Reshaping a nanobody against a HicB family antitoxin

This site asks a binder to cover greasy and aromatic side chains while accommodating the acidic and polar groups beside them, since burying a polar group without a partner is costly. It spans strands, loops and a helical stretch of a type II toxin-antitoxin system HicB family antitoxin from Gammaproteobacteria. All structures and outcomes here came from computer prediction, not measurement, and real binding may differ.

Target sequence: MYDYAIRFEQDDSTPGVAVFCRDLPELNSYGDDKAHAIGEAVDAIESTLSLYVDQRREIPAASQAQPGERVIHLPAVTVAKIALWNEMVRRDMRKADLCRLLGIAQTQGDRLVDFLHNTKMEAMENALSALGLRLSVNIEAA

Starting nanobody: EVQLVESGGGLVQAGGSLRLSCVASGITIKNSEMAWYRQPPGNERDWVATIVLKFKTYADSVKGRFTVSRDNAKNTLYLQMNSLEPEDTATYYCWDFKARIWGQGTLVTVSS

Computed backbone of the complex, before any changes:
Amino acid sequence: MYDYAIRFEQDDSTPGVAVFCRDLPELNSYGDDKAHAIGEAVDAIESTLSLYVDQRREIPAASQAQPGERVIHLPAVTVAKIALWNEMVRRDMRKADLCRLLGIAQTQGDRLVDFLHNTKMEAMENALSALGLRLSVNIEAA
Amino acid sequence: EVQLVESGGGLVQAGGSLRLSCVASGITIKNSEMAWYRQPPGNERDWVATIVLKFKTYADSVKGRFTVSRDNAKNTLYLQMNSLEPEDTATYYCWDFKARIWGQGTLVTVSS
């Protein structure tokens, strides 16, 4: 659903490894090597998603990984934020509308779709429930 | 203090060219992930181009017409815009993904 696949590019003339994502063409990141770049990938994705919120764009679902790509698993809270944001976009709901629905301050509502803020899962469940959505959790082998 | 300052915008005829500059201070942009965005009048900001290391990516609407580049010695990001169309009229911003900052913007107006 939102397990984005990344690919790596390296040029012999330039140190480091660049990261790209087919589903998020705005995403670019880099590391000293693949392991470093993978370690930075969640932050890079979350930074890119924050720009989708700024632009009021729906966040695309992840495509199936192609050979040579690495699948990045996002934190569950991040996935909940994507679901909340995309539902707001589909309903043409502004952050202020969400705040009124939940009876919360603007700052608290902003945090619910702020990919750069550490948000409690309980807050995400409450917000999604107010939009008629239910979180279901599945645990899988890594 | 980290700052990004765009310049080089102006009025240009359709089919013309402009080169935008984004001078960084307080950070070194060598190898960093940076991008150009634009905001047409009355609309949201749209992604234009991204550079990381030497790799460059472009929005479909500007591919083949725009080129992003960087001069590490001058700590400056560039956007070369060719074959400009009225639809390219916008305020252009540079963005640094790590510092998460915008410049102030530079206005480009393309007349028919």

Residues are numbered sequentially along each chain, not by an antibody scheme. Each mutant was made from the current lead, initially the starting nanobody, and compared with it.

The first mutant changed glutamate 33 to glutamine in the binder's CDR1. The glutamate lay against target Asn28 and hydrogen-bonded to its backbone. Relative to the current lead, predicted binding was about unchanged, and the change was not kept. Glutamine still touched Asn28 but lost the hydrogen bond, suggesting that neither that bond nor the negative charge was essential.

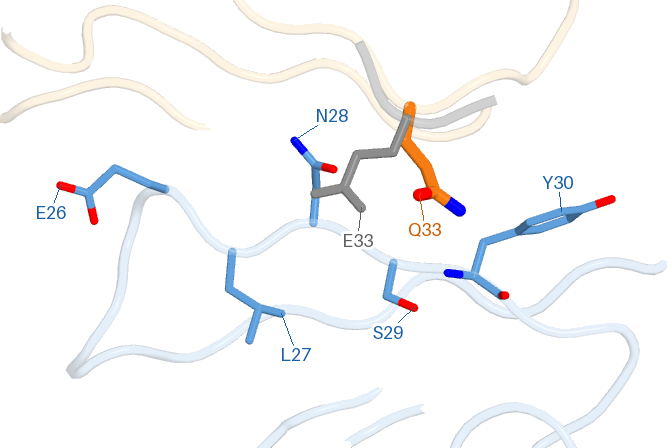
Glutamate 33 to glutamine near target Asn28, with the old side chain gray, the new one orange and target residues blue. The close-ups each come from a single predicted structure, whose polar contacts are dashed; only those that persist from model to model count as bonds in the text.

In CDR2, the binder's valine 52, which rested on target Asn28, Ser29 and Tyr30, was changed to isoleucine. Following this change, the binder was predicted to bind less tightly, and valine stayed. No reliable bound arrangement emerged, so crowding by the extra carbon was only a possible explanation.

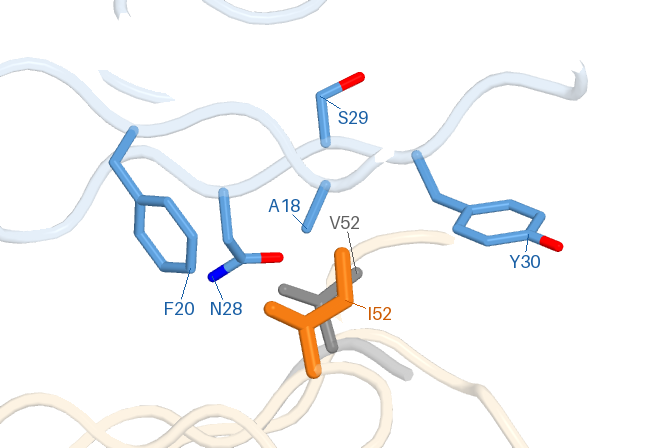
Valine 52 to isoleucine near target Asn28, Ser29 and Tyr30.

Another mutant changed the binder's serine 32 to isoleucine, at a CDR1 position that only grazed target Tyr30. It was expected to surpass the current lead in binding, and it took over that role. Isoleucine settled against Tyr30, and binder Glu44 gained a salt bridge with target Arg56. A larger hydrocarbon side chain may have covered the ring better, though the gain could have been indirect.

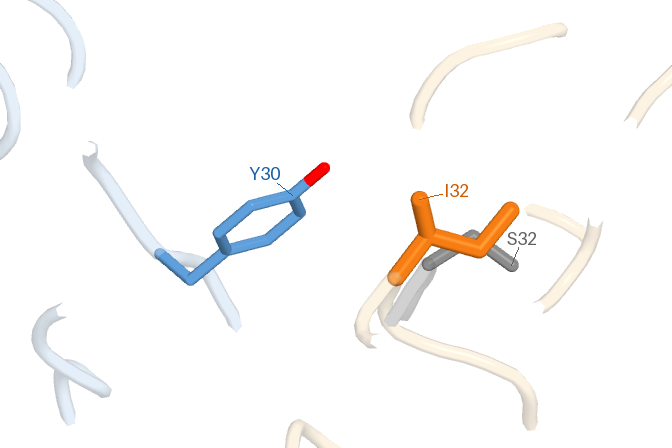
Serine 32 to isoleucine beside target Tyr30.

With Ile32 in place, valine 52 to isoleucine was tried again, the binder's valine now lying against target Phe20 and Tyr30. The prediction was that this mutant would bind far worse, and it was dropped. Again the complex could not be placed with confidence, consistent with there being little spare room by these rings.

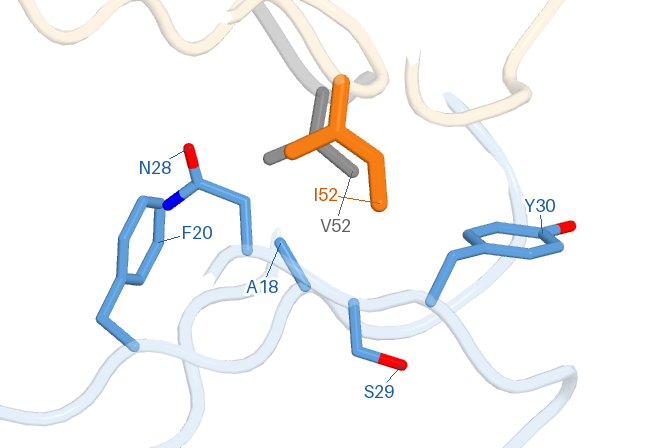
Valine 52 to isoleucine near target Phe20 and Tyr30.

Next came threonine 50 to asparagine in the binder's CDR2, where threonine leaned on target Asn28. Predicted binding improved greatly, and this mutant became the current lead. Asparagine kept that contact and added a hydrogen bond to the backbone of target Glu26, probably because its amide reached a group that threonine could not. Elsewhere, binder Glu33 picked up target Ser29, while binder Ile32 lost Tyr30.

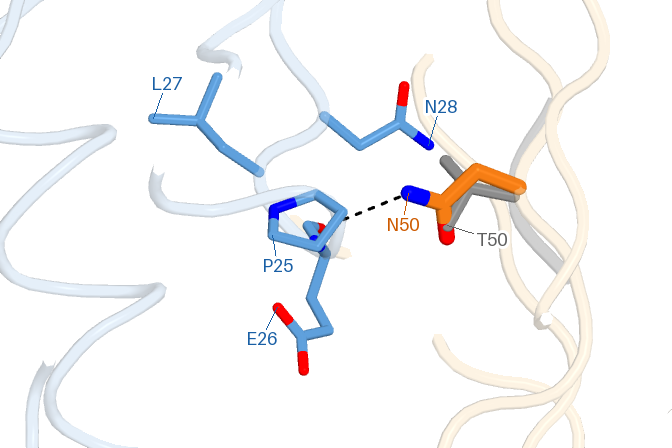
Threonine 50 to asparagine beside target Glu26 and Asn28.

The binder's neighboring isoleucine 51, whose backbone hydrogen-bonded to target Asn28, was changed to lysine. The resulting binder was predicted to hold the target less tightly and was set aside. Lysine lost the bond and only brushed Asn28. This side chain usually faces into a nanobody's core, so a charge there may have disturbed the backbone.

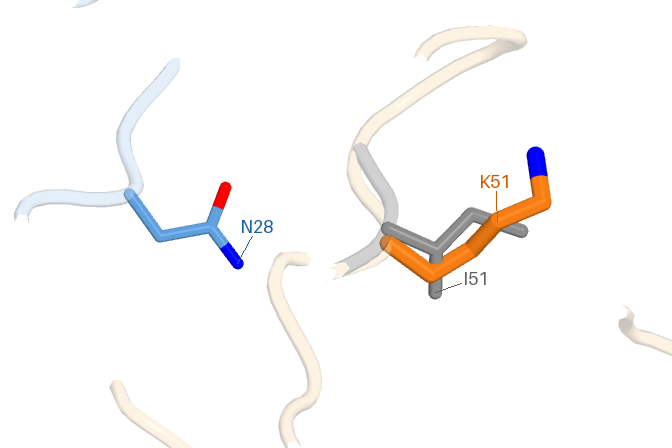
Isoleucine 51 to lysine near target Asn28.

Further along CDR2, the binder's leucine 53 was changed to proline. Leucine covered target Val17, Ala18 and Tyr30. The mutant was expected to fall short of the current lead and was not kept. Proline retained only Tyr30, presumably because its compact ring lacked reach, and it may also have constrained the loop.

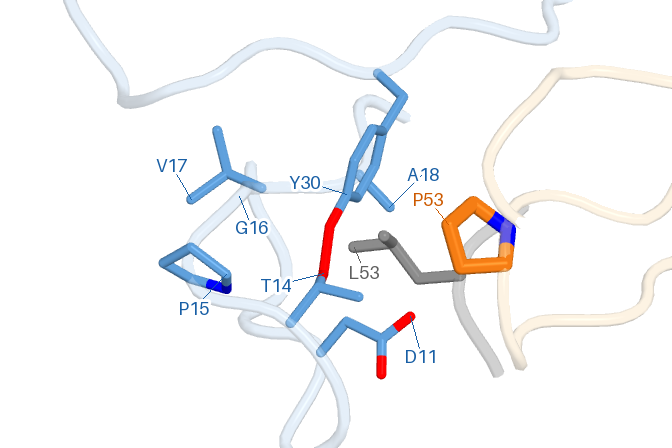
Leucine 53 to proline near target Val17, Ala18 and Tyr30.

The change of phenylalanine 55 to glycine removed a CDR2 ring that spread across target Glu9, Gln10, Asp11, Ala18 and Phe20. With glycine, the binder was expected to bind much worse, so phenylalanine stayed. Only glancing contacts with Glu9 and Phe20 remained at this position. Gains at binder Asn50 and Leu53 apparently could not replace the broad surface that the ring had buried.

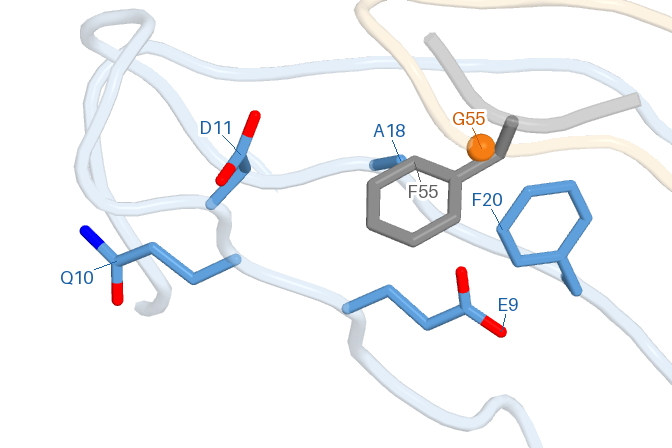
Phenylalanine 55 to glycine near target Glu9, Gln10, Asp11, Ala18 and Phe20.

The binder's asparagine 50, which bonded to the backbone of target Glu26 and touched Asn28, was then changed to leucine. Modelled binding deteriorated sharply, and the mutant was discarded. Leucine touched target Phe20 and Asn28 but could make no side-chain hydrogen bond. Because the two residues are similar in size, the result suggested that this spot needed a polar group.

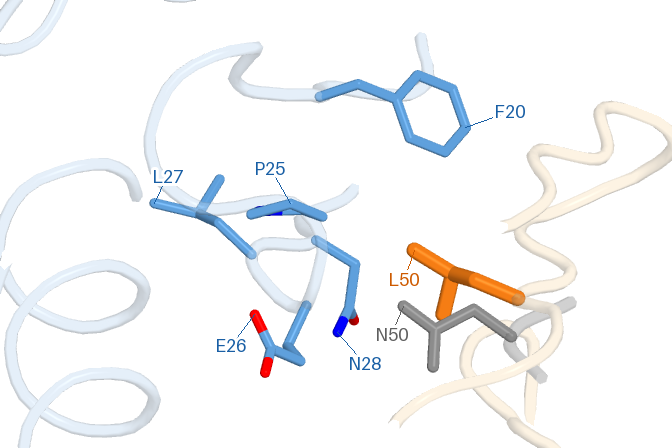
Asparagine 50 to leucine near target Phe20, Glu26 and Asn28.

Changing the binder's leucine 53 to glycine took away the side chain lying on target Val17, Ala18 and Tyr30. Binding was predicted to be looser afterward, and the current lead stood. Glycine made no lasting contact with the target. As with proline, lost reach was a likely cause, perhaps compounded here by a floppier loop.

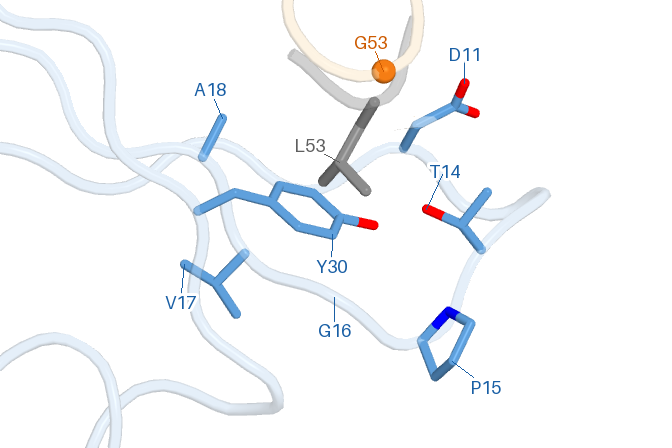
Leucine 53 to glycine near target Val17, Ala18 and Tyr30.

The change of asparagine 50 to glutamine lengthened the binder amide that met the backbone of target Glu26 and lay against Asn28. This mutant was expected to trail the current lead and was not adopted. Glutamine touched target Phe20 and Asn28 and hydrogen-bonded to Asn28 and the backbones of Pro25 and Leu27, but missed Glu26. The richer network did not explain the outcome, though the longer side chain may have fitted only with strain.

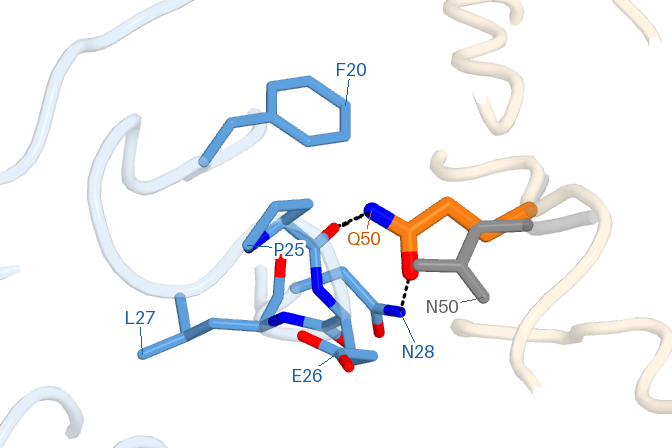
Asparagine 50 to glutamine near target Phe20 and Pro25 through Asn28.

The binder's valine 52, now in contact with target Phe20, Asn28 and Tyr30, was changed to threonine, which swaps a methyl for a hydroxyl. The mutant was predicted to bind far worse, and valine was retained. Threonine hydrogen-bonded to Asn28 and touched target Ala18 and Tyr30, but lost Phe20. Together with the isoleucine results, this pointed to a space suited to something both small and nonpolar.

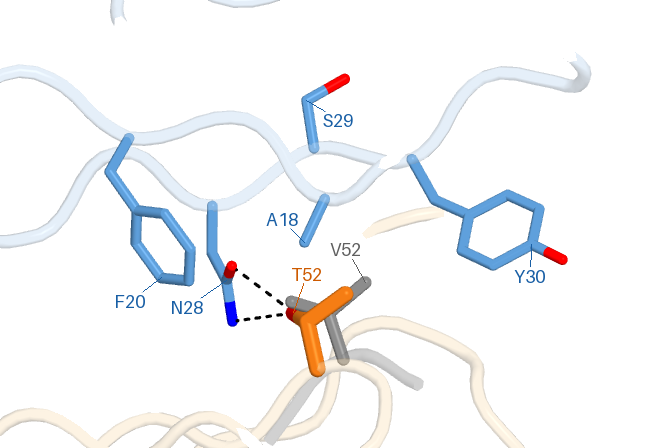
Valine 52 to threonine near target Ala18, Phe20, Asn28 and Tyr30.

Leucine 53 to arginine put a long, positively charged side chain where the binder had covered target Val17, Ala18 and Tyr30. Predicted binding improved, making this mutant the current lead. Arginine gave up Val17 and Ala18 but formed a salt bridge with target Asp11, and both lay against Tyr30 and hydrogen-bonded to it. Unlike proline or glycine, it could span the ring and the acid, which probably outweighed the lost nonpolar contacts.

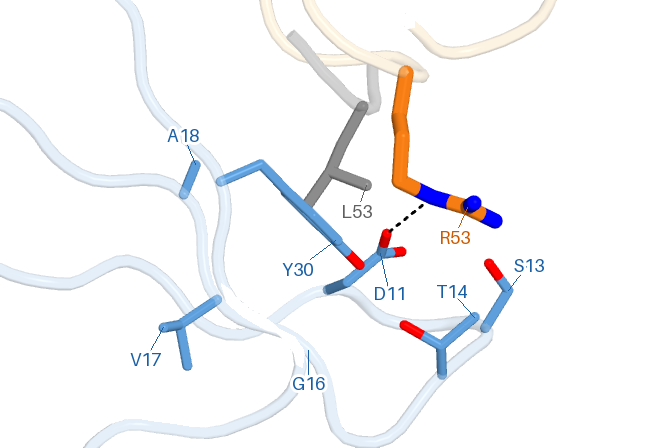
Leucine 53 to arginine near target Asp11 and Tyr30.

The binder's phenylalanine 55, by then touching target Glu9, Asp11, Ala18, Phe20 and Tyr30, was changed to tyrosine. With this added hydroxyl, the binder was predicted to bind far less tightly, and the change was rejected. Tyrosine kept Glu9, Ala18 and Phe20 and hydrogen-bonded to the backbone of Asp11, but lost Tyr30. Accommodating the hydroxyl may have shifted the ring out of a close fit.

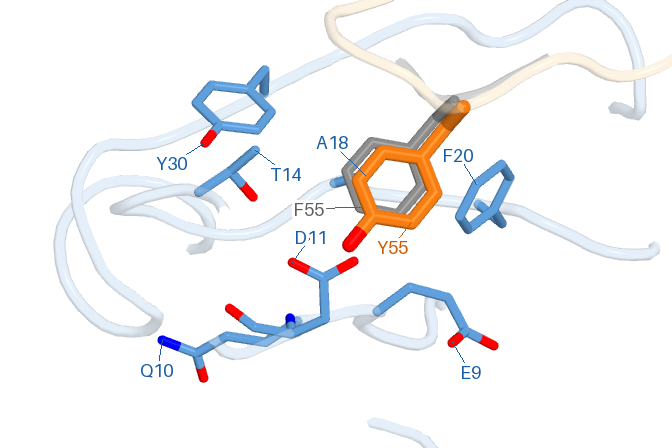
Phenylalanine 55 to tyrosine near target Glu9, Asp11, Ala18, Phe20 and Tyr30.

Back in CDR1, the binder's isoleucine 32, which no longer touched the target consistently, was changed to lysine. The mutant was expected to roughly equal the current lead, and isoleucine stayed. Lysine found no stable partner either. Whatever isoleucine had contributed earlier, the position now seemed tolerant of very different chemistry.

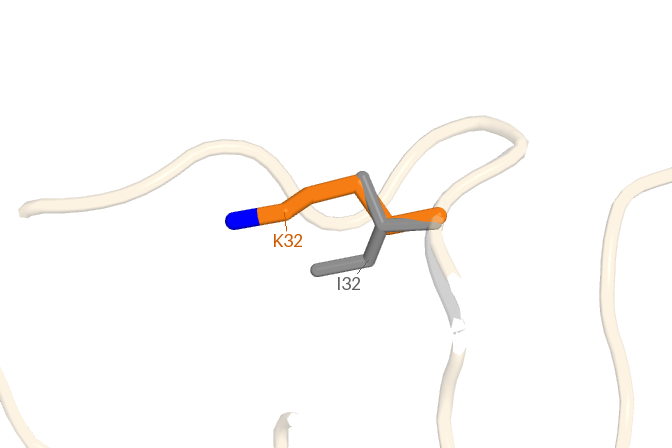
Isoleucine 32 to lysine, with no target residue close enough to be drawn.

In CDR3, the binder's arginine 100, which rested on target Leu116, was changed to asparagine. This mutant was predicted to bind worse and was not carried forward. Asparagine scarcely reached Leu116, suggesting that arginine's long carbon chain had been useful. Binder Ile51 and Val52 also lost their contacts with target Asn28 while Glu33 and Tyr37 gained others, so the effect may not have been purely local.

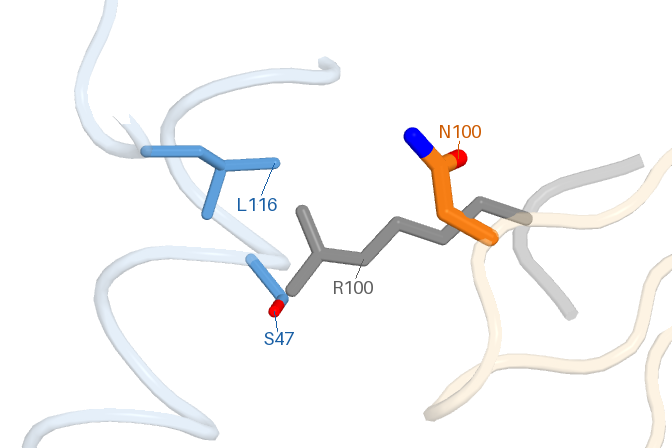
Arginine 100 to asparagine near target Ser47 and Leu116.

The binder's isoleucine 51, with its backbone bond to target Asn28, was also changed to tyrosine. Computed binding deteriorated greatly, and the current lead remained. Tyrosine held no persistent target contact, and binder Met34 lost its own backbone bond to Asn28. Like lysine, the bulky ring probably fitted poorly within the nanobody and displaced the backbone facing the target.

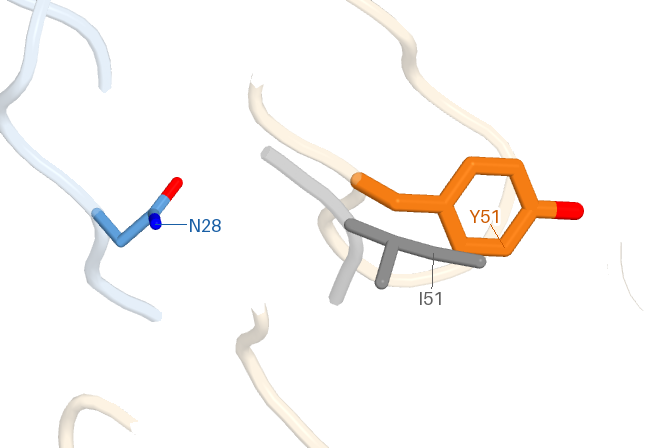
Isoleucine 51 to tyrosine near target Asn28.

The best design overall combined serine 32 to isoleucine, threonine 50 to asparagine and leucine 53 to arginine. It was predicted to bind far better than the starting nanobody, and its interface was modelled with confidence.

Final nanobody: EVQLVESGGGLVQAGGSLRLSCVASGITIKNIEMAWYRQPPGNERDWVANIVRKFKTYADSVKGRFTVSRDNAKNTLYLQMNSLEPEDTATYYCWDFKARIWGQGTLVTVSS

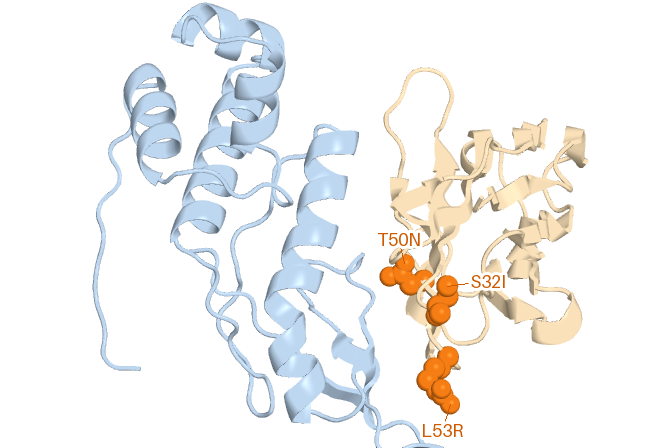
The final complex, with the target pale blue, the binder pale orange and the side chains changed from the start as orange spheres.

The predictions favored a binder whose CDR2 closely matched both the polar and the greasy parts of this target. Position 50 did best with a short amide, Asn50 bonding in the final model to the backbones of target Glu26 and Leu27. Binder Ile51 was best left alone, with its backbone and that of Met34 holding target Asn28. Position 52 favored a small, nonpolar valine against target Tyr30, and position 53 a long arginine joining Tyr30 and Asp11. Position 55 favored an unsubstituted phenyl ring over target Ala18 and Phe20, and position 100 preferred the reach of arginine toward target Leu116. Binder Trp47 on target Pro25 and Glu26, and Trp95 and Trp102 on target Leu51, also contributed contacts but were never varied.

Binder positions 32 and 33 tolerated some variation. The changes to avoid, by these predictions, were a nonpolar or longer side chain at 50, charge or bulk at 51, extra size or polarity at 52, shortening at 53 or 100, and removing or hydroxylating the ring at 55. A new hydrogen bond alone was a poor guide, since glutamine at 50, threonine at 52 and tyrosine at 55 each gained bonding yet lowered predicted binding.